# Side-chain replacements in a minibinder against a rhodanese domain

The target was a rhodanese domain-containing protein from Bacilli.

Target sequence: MKEITAREVQERLEAGKLLNLIDVREQEEVAEAHIEGIIHIPLSELQDRIGVLDKNKEYILVCRSSARSGNAASYLESIGFQATNMVGGMLVWKGKTVKNF

Starting binder: DERAEMEEELQSFVNFLKQQGRPLSPEEQARAMRRFLEEMARDEPELLANNAEAMKEFFKRHGMSEEALRAFDEFMR

Here is the predicted structure of the unmutated complex.
């Protein structure tokens, strides 16, 4: 499974790169603080909502740590998506965050 | 509280494994369990060490396969 650090993700975003981030945390966690522009799909809904994703795109999976996002990335890879797990998750995130309000 | 937040994470994971359209096989559940524990041990080792018994009881109550529970025991060995 492909991995990327939170620092590398932050650096790419700050350099203006287009990234497709999927945050698989629950709504309450995301509402409190999340990376601007994420696609929010709780892990429990991932299988039901894969239809909104594009197999031609590379996705970076994000959660609080790496446990949920690692399983999300592995699942997406198993069905033909390009998926990378963000190691350390939001616990180690030092970049900009926003709230839903 | 910390215990309630942990159980929410565990419930999300259990729901993922048991999604109604195509539930994971016992072997797939075991692989997912190993991955879950490996990542948690990397990122939150104290949470795992302090709550391992409660986590196993949670997974057992929610019908994880014998294969998945064995993977839990092997990891925590």
């Amino acid at each position: 499974m492909k991995e990327i650090t939170a620092r590398e993700v932050q650096e790419r975003l700050e350099a203006g790169k287009l990234l497709n981030l999927i945050d698989v945390r629950e709504q309450e966690e995301v509402a409190e603080a999340h990376i601007e522009g994420i696609i929010h799909i709780p892990l429990s809904e991932l299988q039901d909502r894969i239809g909104v994703l594009d197999k031609n795109k590379e996705y970076i999976l994000v959660c609080r740590s790496s446990a949920r996002s690692g399983n999300a990335a592995s699942y997406l890879e198993s069905i033909g998506f390009q998926a990378t797990n963000m190691v350390g998750g939001m616990l180690v995130w030092k970049g900009k965050t926003v709230k839903n309000f | 509280d910390e215990r309630a937040e942990m159980e929410e994470e565990l419930q999300s994971f259990v729901n993922f494994l048991k999604q109604q359209g195509r539930p994971l096989s016992p072997e797939e559940q075991a692989r997912a369990m190993r991955r879950f524990l490996e990542e948690m041990a990397r990122d939150e080792p104290e949470l795992l060490a302090n709550n391992a018994e409660a986590m196993k009881e949670f997974f057992k109550r929610h019908g994880m396969s014998e294969e998945a529970l064995r993977a839990f025991d092997e990891f925590m060995r």

All structures and outcomes were computed predictions, not laboratory measurements.

## Glu9→Tyr and Phe13→His

In the starting binder, the first parent, Glu9 lay against target Arg68, while its helix 1 neighbour Phe13 grazed target Leu43 and Asn71. Replacing them with tyrosine and histidine was expected to hurt greatly. No reliable pose emerged, and neither replacement could be blamed alone.

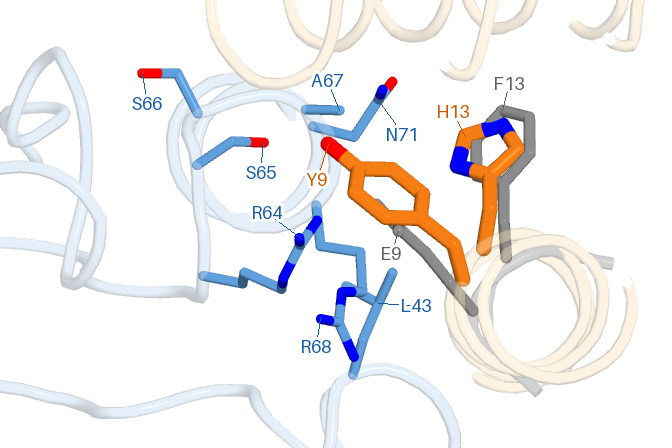
Glu9→Tyr and Phe13→His are overlaid on the parent's pose, with old side chains gray, new ones orange and target residues, including Leu43, Arg68 and Asn71, blue. Throughout, dashed lines are the polar contacts of just the one model drawn; the text counts only contacts that most of the models share.

## Phe13→Trp and Asp43→Tyr

This trial enlarged the binder's lightly engaged Phe13 and its helix 2 residue Asp43, which touched target Ser65 and hydrogen-bonded to Ser66. The pair was expected to hurt. The pose was uncertain, but tyrosine may have been too bulky to reproduce aspartate's bonds to that target loop.

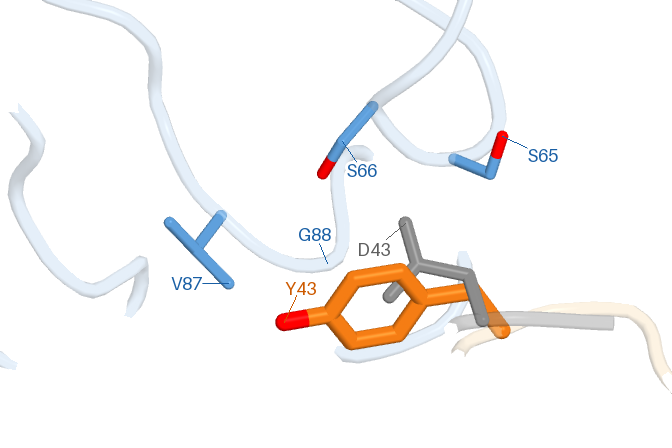
Asp43→Tyr is shown beside target Ser65, Ser66 and Gly88.

## Ser12→Leu

Binder Ser12, in helix 1, hydrogen-bonded to target Glu26. Leucine here was expected to hurt severely. The variant could not be placed reliably, plausibly because a larger, nonpolar side chain offered the carboxylate no donor.

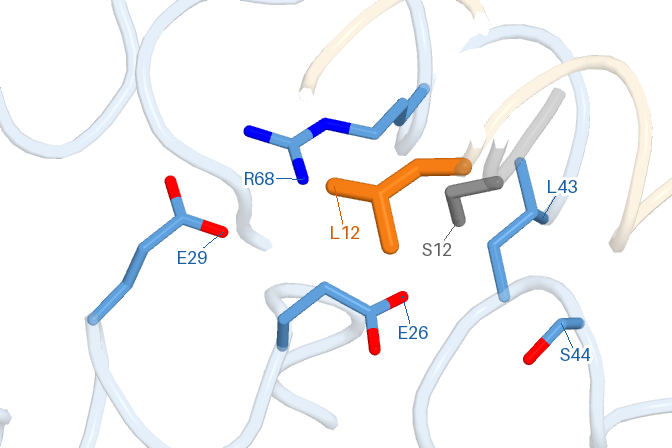
Ser12→Leu is overlaid on the parent's pose near target Glu26 and Leu43.

## Phe13→His and Glu44→Ala

Binder loop residue Glu44 formed a salt bridge with target Arg64 and rested against Leu91. Trimming it to alanine, with histidine replacing the loosely contacting Phe13, was expected to hurt greatly. No dependable pose resulted. Alanine cannot form the bridge, although either replacement could have contributed.

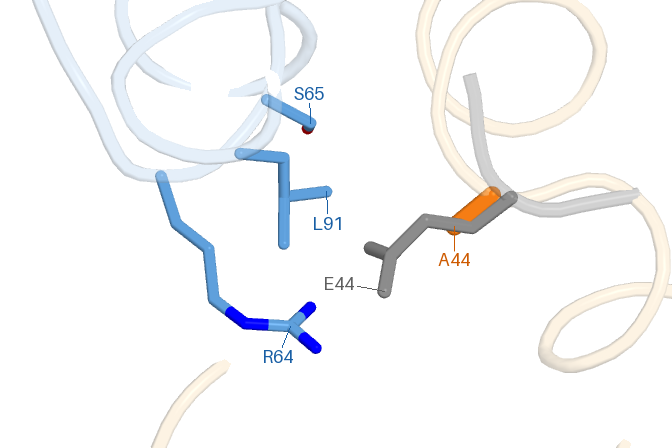
Glu44→Ala is overlaid on the parent's pose near target Arg64 and Leu91.

## Glu39→His and Glu44→Asp

Binder Glu39, in helix 2, lay against target Ser66 and Ala67, close to the like charge of target Glu3. It became histidine, while Glu44, the partner of target Arg64, was shortened to aspartate. Together these replacements were expected to help greatly, and the variant became the parent.

His39 kept the packing, and Asp44 retained the salt bridge and the contact with target Leu91. Binder Arg35 and Arg42 gained hydrogen bonds to target Asn71 and Ser66, respectively, and binder Met40 met target Ala67. Relief of repulsion near Glu3 was a likely reason, though neither replacement was tested alone.

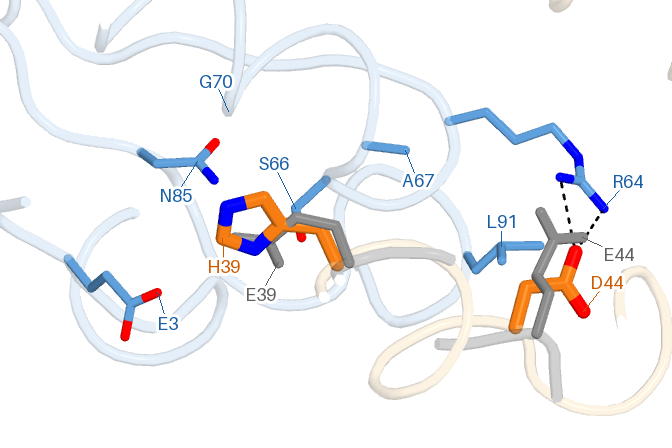
Glu39→His and Glu44→Asp are shown with target Glu3, Arg64, Ser66, Ala67 and Leu91.

## Gln19→Asn and Asp44→Asn

Asparagine replaced both binder loop residue Gln19, which now only brushed target Ser44 and Gln47, and Asp44, which paired with target Arg64. The combination was expected to hurt badly.

Asn19 hydrogen-bonded to target Asp48 and the Ser44 backbone. Asn44 still touched target Leu91 but lost the bridge to Arg64, which also exchanged binder Glu9 for Glu5 as a partner. Losing the charge at position 44 probably outweighed the new bonds.

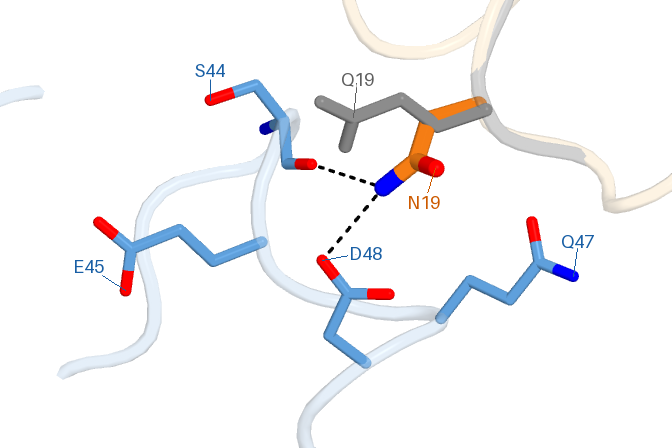
Gln19→Asn is shown with target Ser44, Gln47 and Asp48.

## Glu9→Trp and Gln19→Tyr

In the parent, Glu9 formed salt bridges with target Arg64 and Arg68, whereas Gln19 skimmed target Ser44 and Gln47. Aromatic rings at both positions were expected to hurt greatly. The pose was unresolved, but removing an acid from beside the arginines was a plausible cost.

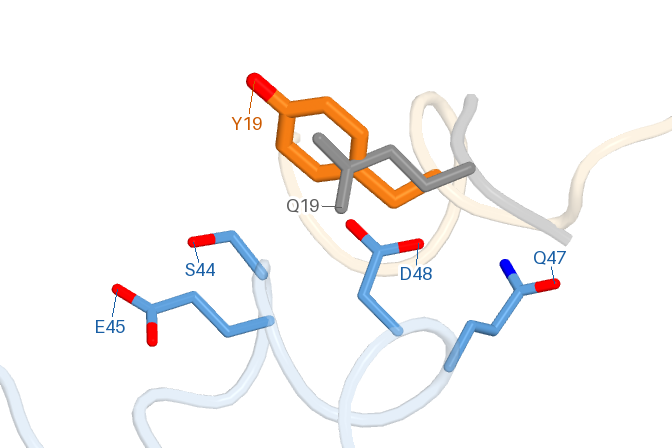
Gln19→Tyr is overlaid on the parent's pose near target Ser44, Gln47 and Asp48.

## Ala32→Val and Asp44→Ala

Binder Ala32, in helix 2, scarcely reached target Asn71, and Asp44 engaged target Arg64 and Leu91. Enlarging the former and truncating the latter was expected to hurt severely. No trustworthy pose was found. The missing carboxylate may have mattered, as may valine's poorer fit to a helix.

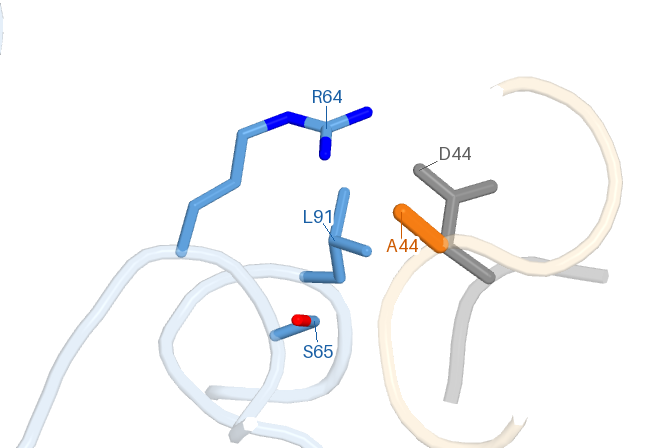
Asp44→Ala is overlaid on the parent's pose near target Arg64 and Leu91.

## Arg35→Phe

Binder Arg35, in helix 2, lay along target Asn71 and Ser74 and hydrogen-bonded to both. Phenylalanine was expected to hurt greatly. Its contacts could not be assigned, but a rigid ring may have fitted poorly against this target helix.

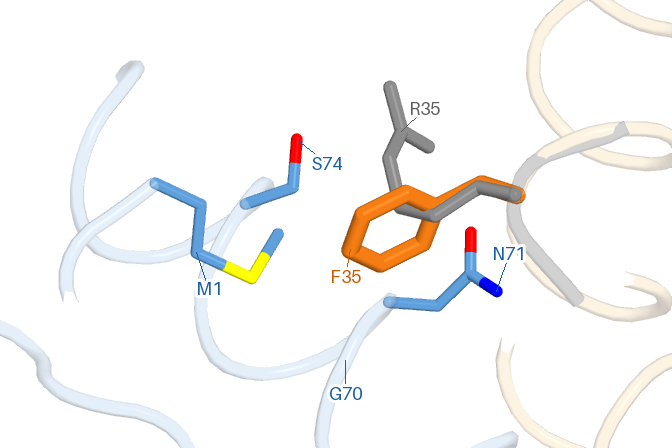
Arg35→Phe is overlaid on the parent's pose near target Gly70, Asn71 and Ser74.

## Ser12→Val and Asp43→Ser

The parent's Ser12 hydrogen-bonded to target Glu26, and its Asp43 to target Ser66 and the Gly88 backbone. Introducing valine and serine was expected to hurt badly, and left the pose uncertain. Valine lacked the hydroxyl, and serine was probably too short to span the target loop.

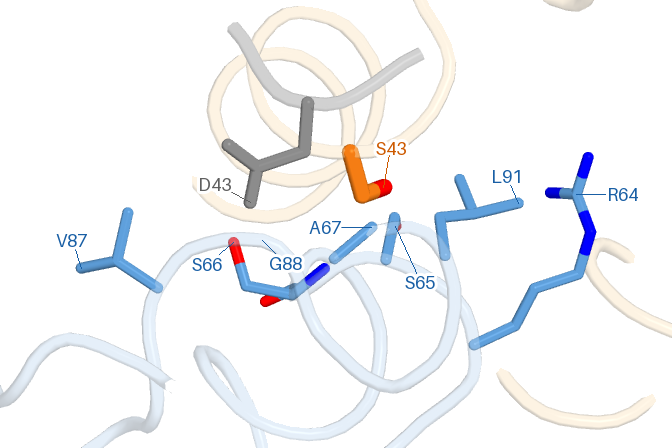
Asp43→Ser is overlaid on the parent's pose near target Ser65, Ser66 and Gly88.

## Gln19→Asn

This trial shortened only binder Gln19, which made glancing contact with target Ser44 and Gln47. The replacement was expected to help and was carried forward.

Asn19 hydrogen-bonded to target Asp48 and the Ser44 backbone, and binder Gln20 settled against target Tyr75. The shorter amide apparently suited the spacing of these polar groups. The result also implicated Asp44→Asn in the earlier paired trial.

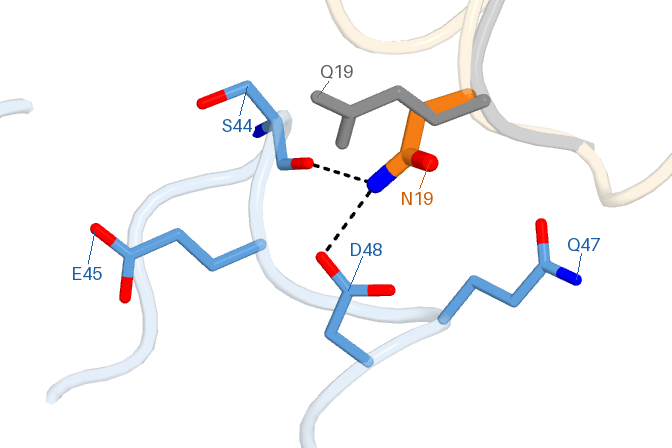
Gln19→Asn is shown beside target Ser44, Glu45, Gln47 and Asp48.

## Ser12→Phe

Binder Ser12 both touched and hydrogen-bonded to target Glu26. Exchanging it for phenylalanine was expected to hurt severely. No reliable pose emerged, consistent with a site needing a small hydrogen-bond donor.

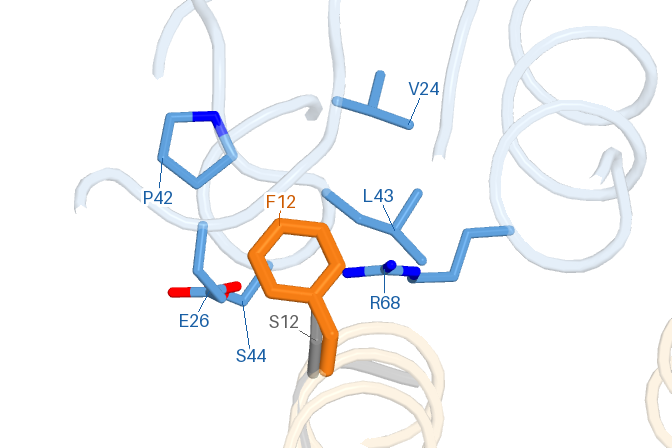
Ser12→Phe is overlaid on the parent's pose near target Glu26, Leu43 and Arg68.

## Gly21→Glu and Arg35→Tyr

Binder loop residue Gly21 hydrogen-bonded through its backbone to target Gln47, while Arg35 bonded to target Asn71 and Ser74. Glutamate and tyrosine in their places were expected to hurt greatly.

Glu21 kept the backbone bond, but Tyr35 lay against target Met1 and Ser74 without hydrogen bonding. Binder Asn19 lost its bond to target Asp48 and gained a backbone bond to Gln47. An awkward ring, a disturbed loop or both could have been responsible.

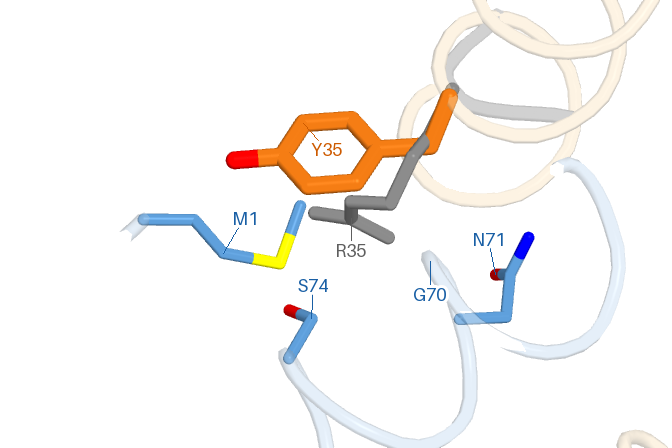
Arg35→Tyr is shown with target Met1, Asn71 and Ser74.

## Arg35→Ile and Arg42→His

Binder Arg35 engaged target Asn71 and Ser74. Further along helix 2, Arg42 formed a salt bridge with target Glu3, hydrogen-bonded to Ser66 and touched Val87. Replacing them with isoleucine and histidine was expected to help, and both entered the parent.

Ile35 nestled against target Gly70 and Asn71, while His42 made no persistent contact. New hydrogen bonds joined binder Arg31, the Ala32 backbone and His39 to target Ser74, Asn71 and Glu3, respectively, and binder Glu8 no longer sat near the like charge of target Glu29. Compact side chains may have let the helix seat better, but their separate effects were unknown.

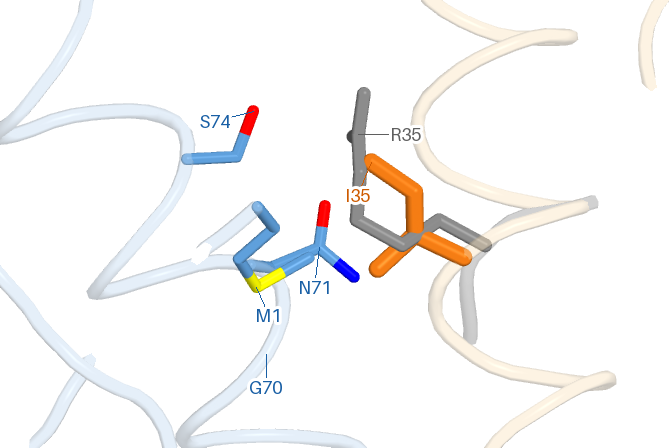
Arg35→Ile is shown with target Gly70, Asn71 and Ser74.

## Ser12→Lys

Lysine replaced binder Ser12, still the hydrogen-bond partner of target Glu26. This was expected to hurt greatly, and no dependable pose was obtained. A complementary charge apparently could not compensate for the extra length.

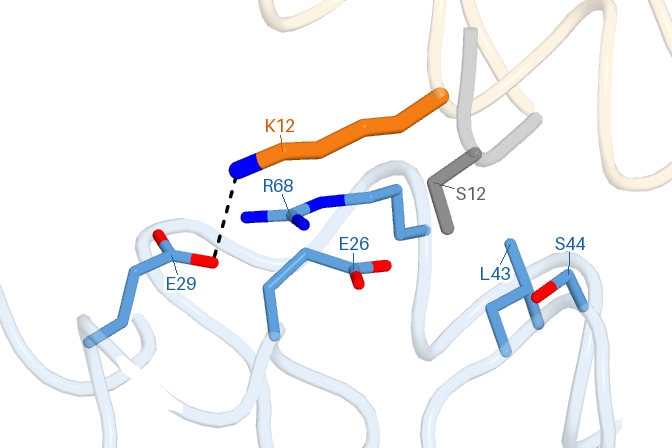
Ser12→Lys is overlaid on the parent's pose near target Glu26, Glu29 and Arg68.

## His39→Asp

Binder His39 hydrogen-bonded to target Glu3 and Asn85 and rested on Ser66 and Ala67. Aspartate was expected to hurt severely. The pose was unresolved, but restoring an acid probably revived the repulsion with Glu3 while removing a donor.

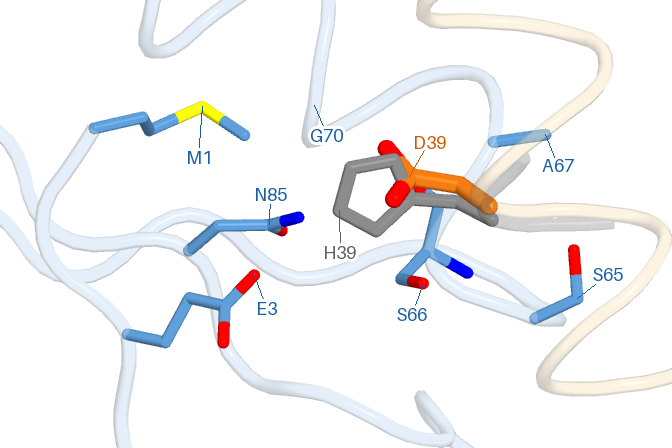
His39→Asp is overlaid on the parent's pose near target Glu3, Ser66, Ala67 and Asn85.

## Phe13→Leu and Asp43→Gln

The parent's Phe13 leaned on target Asn71, and its Asp43 touched target Ser65 and bonded to Ser66 and the Gly88 backbone. Leucine and glutamine together were expected to hurt greatly. The variant could not be placed reliably. A longer, neutral side chain may have disrupted the loop bonds, though losing the ring could also have mattered.

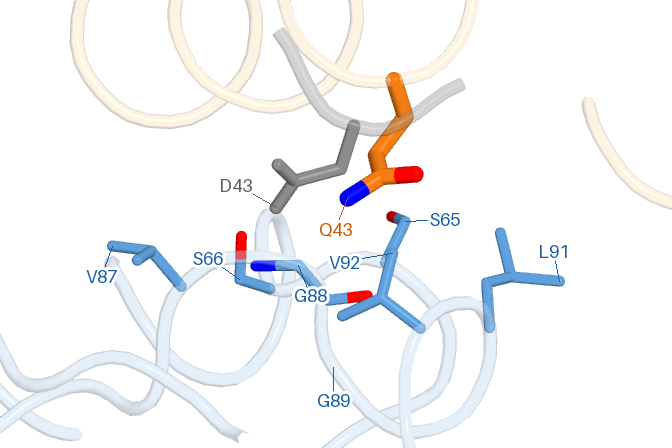
Asp43→Gln is shown with target Ser65, Ser66 and Gly88.

## The resulting design and the target's preferences

The best design carried Gln19→Asn, Arg35→Ile, Glu39→His, Arg42→His and Glu44→Asp, which together were expected to help greatly relative to the start. Its interface was predicted with confidence.

Final binder: DERAEMEEELQSFVNFLKNQGRPLSPEEQARAMRIFLEHMAHDDPELLANNAEAMKEFFKRHGMSEEALRAFDEFMR

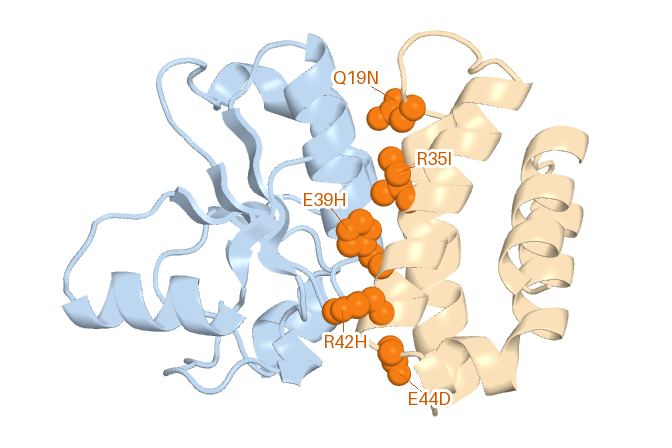
The final complex is shown with the target pale blue, the binder pale orange and side chains differing from the start as orange spheres.

Along binder helix 1 and the following loop, the predictions favored an acid at position 9 facing target Arg64 and Arg68, a small hydroxyl at 12 for target Glu26, and a short amide at 19 for target Ser44 and Asp48. Binder Phe13 and Phe16 supplied packing around target Asn71, as did binder Phe36 and Met40 at target Ala67, although none was varied alone.

In helix 2 and beyond, they favored a branched aliphatic side chain at 35 against target Gly70 and Asn71, tested only alongside binder His42. They also favored histidine at 39 beside target Glu3, aspartate at 43 for target Ser66 and Gly88, and an acid at 44 for target Arg64. The clearest things to avoid in the predictions were larger side chains at binder position 12, aromatic rings at 35, negative charge at 39 and loss of charge at 44.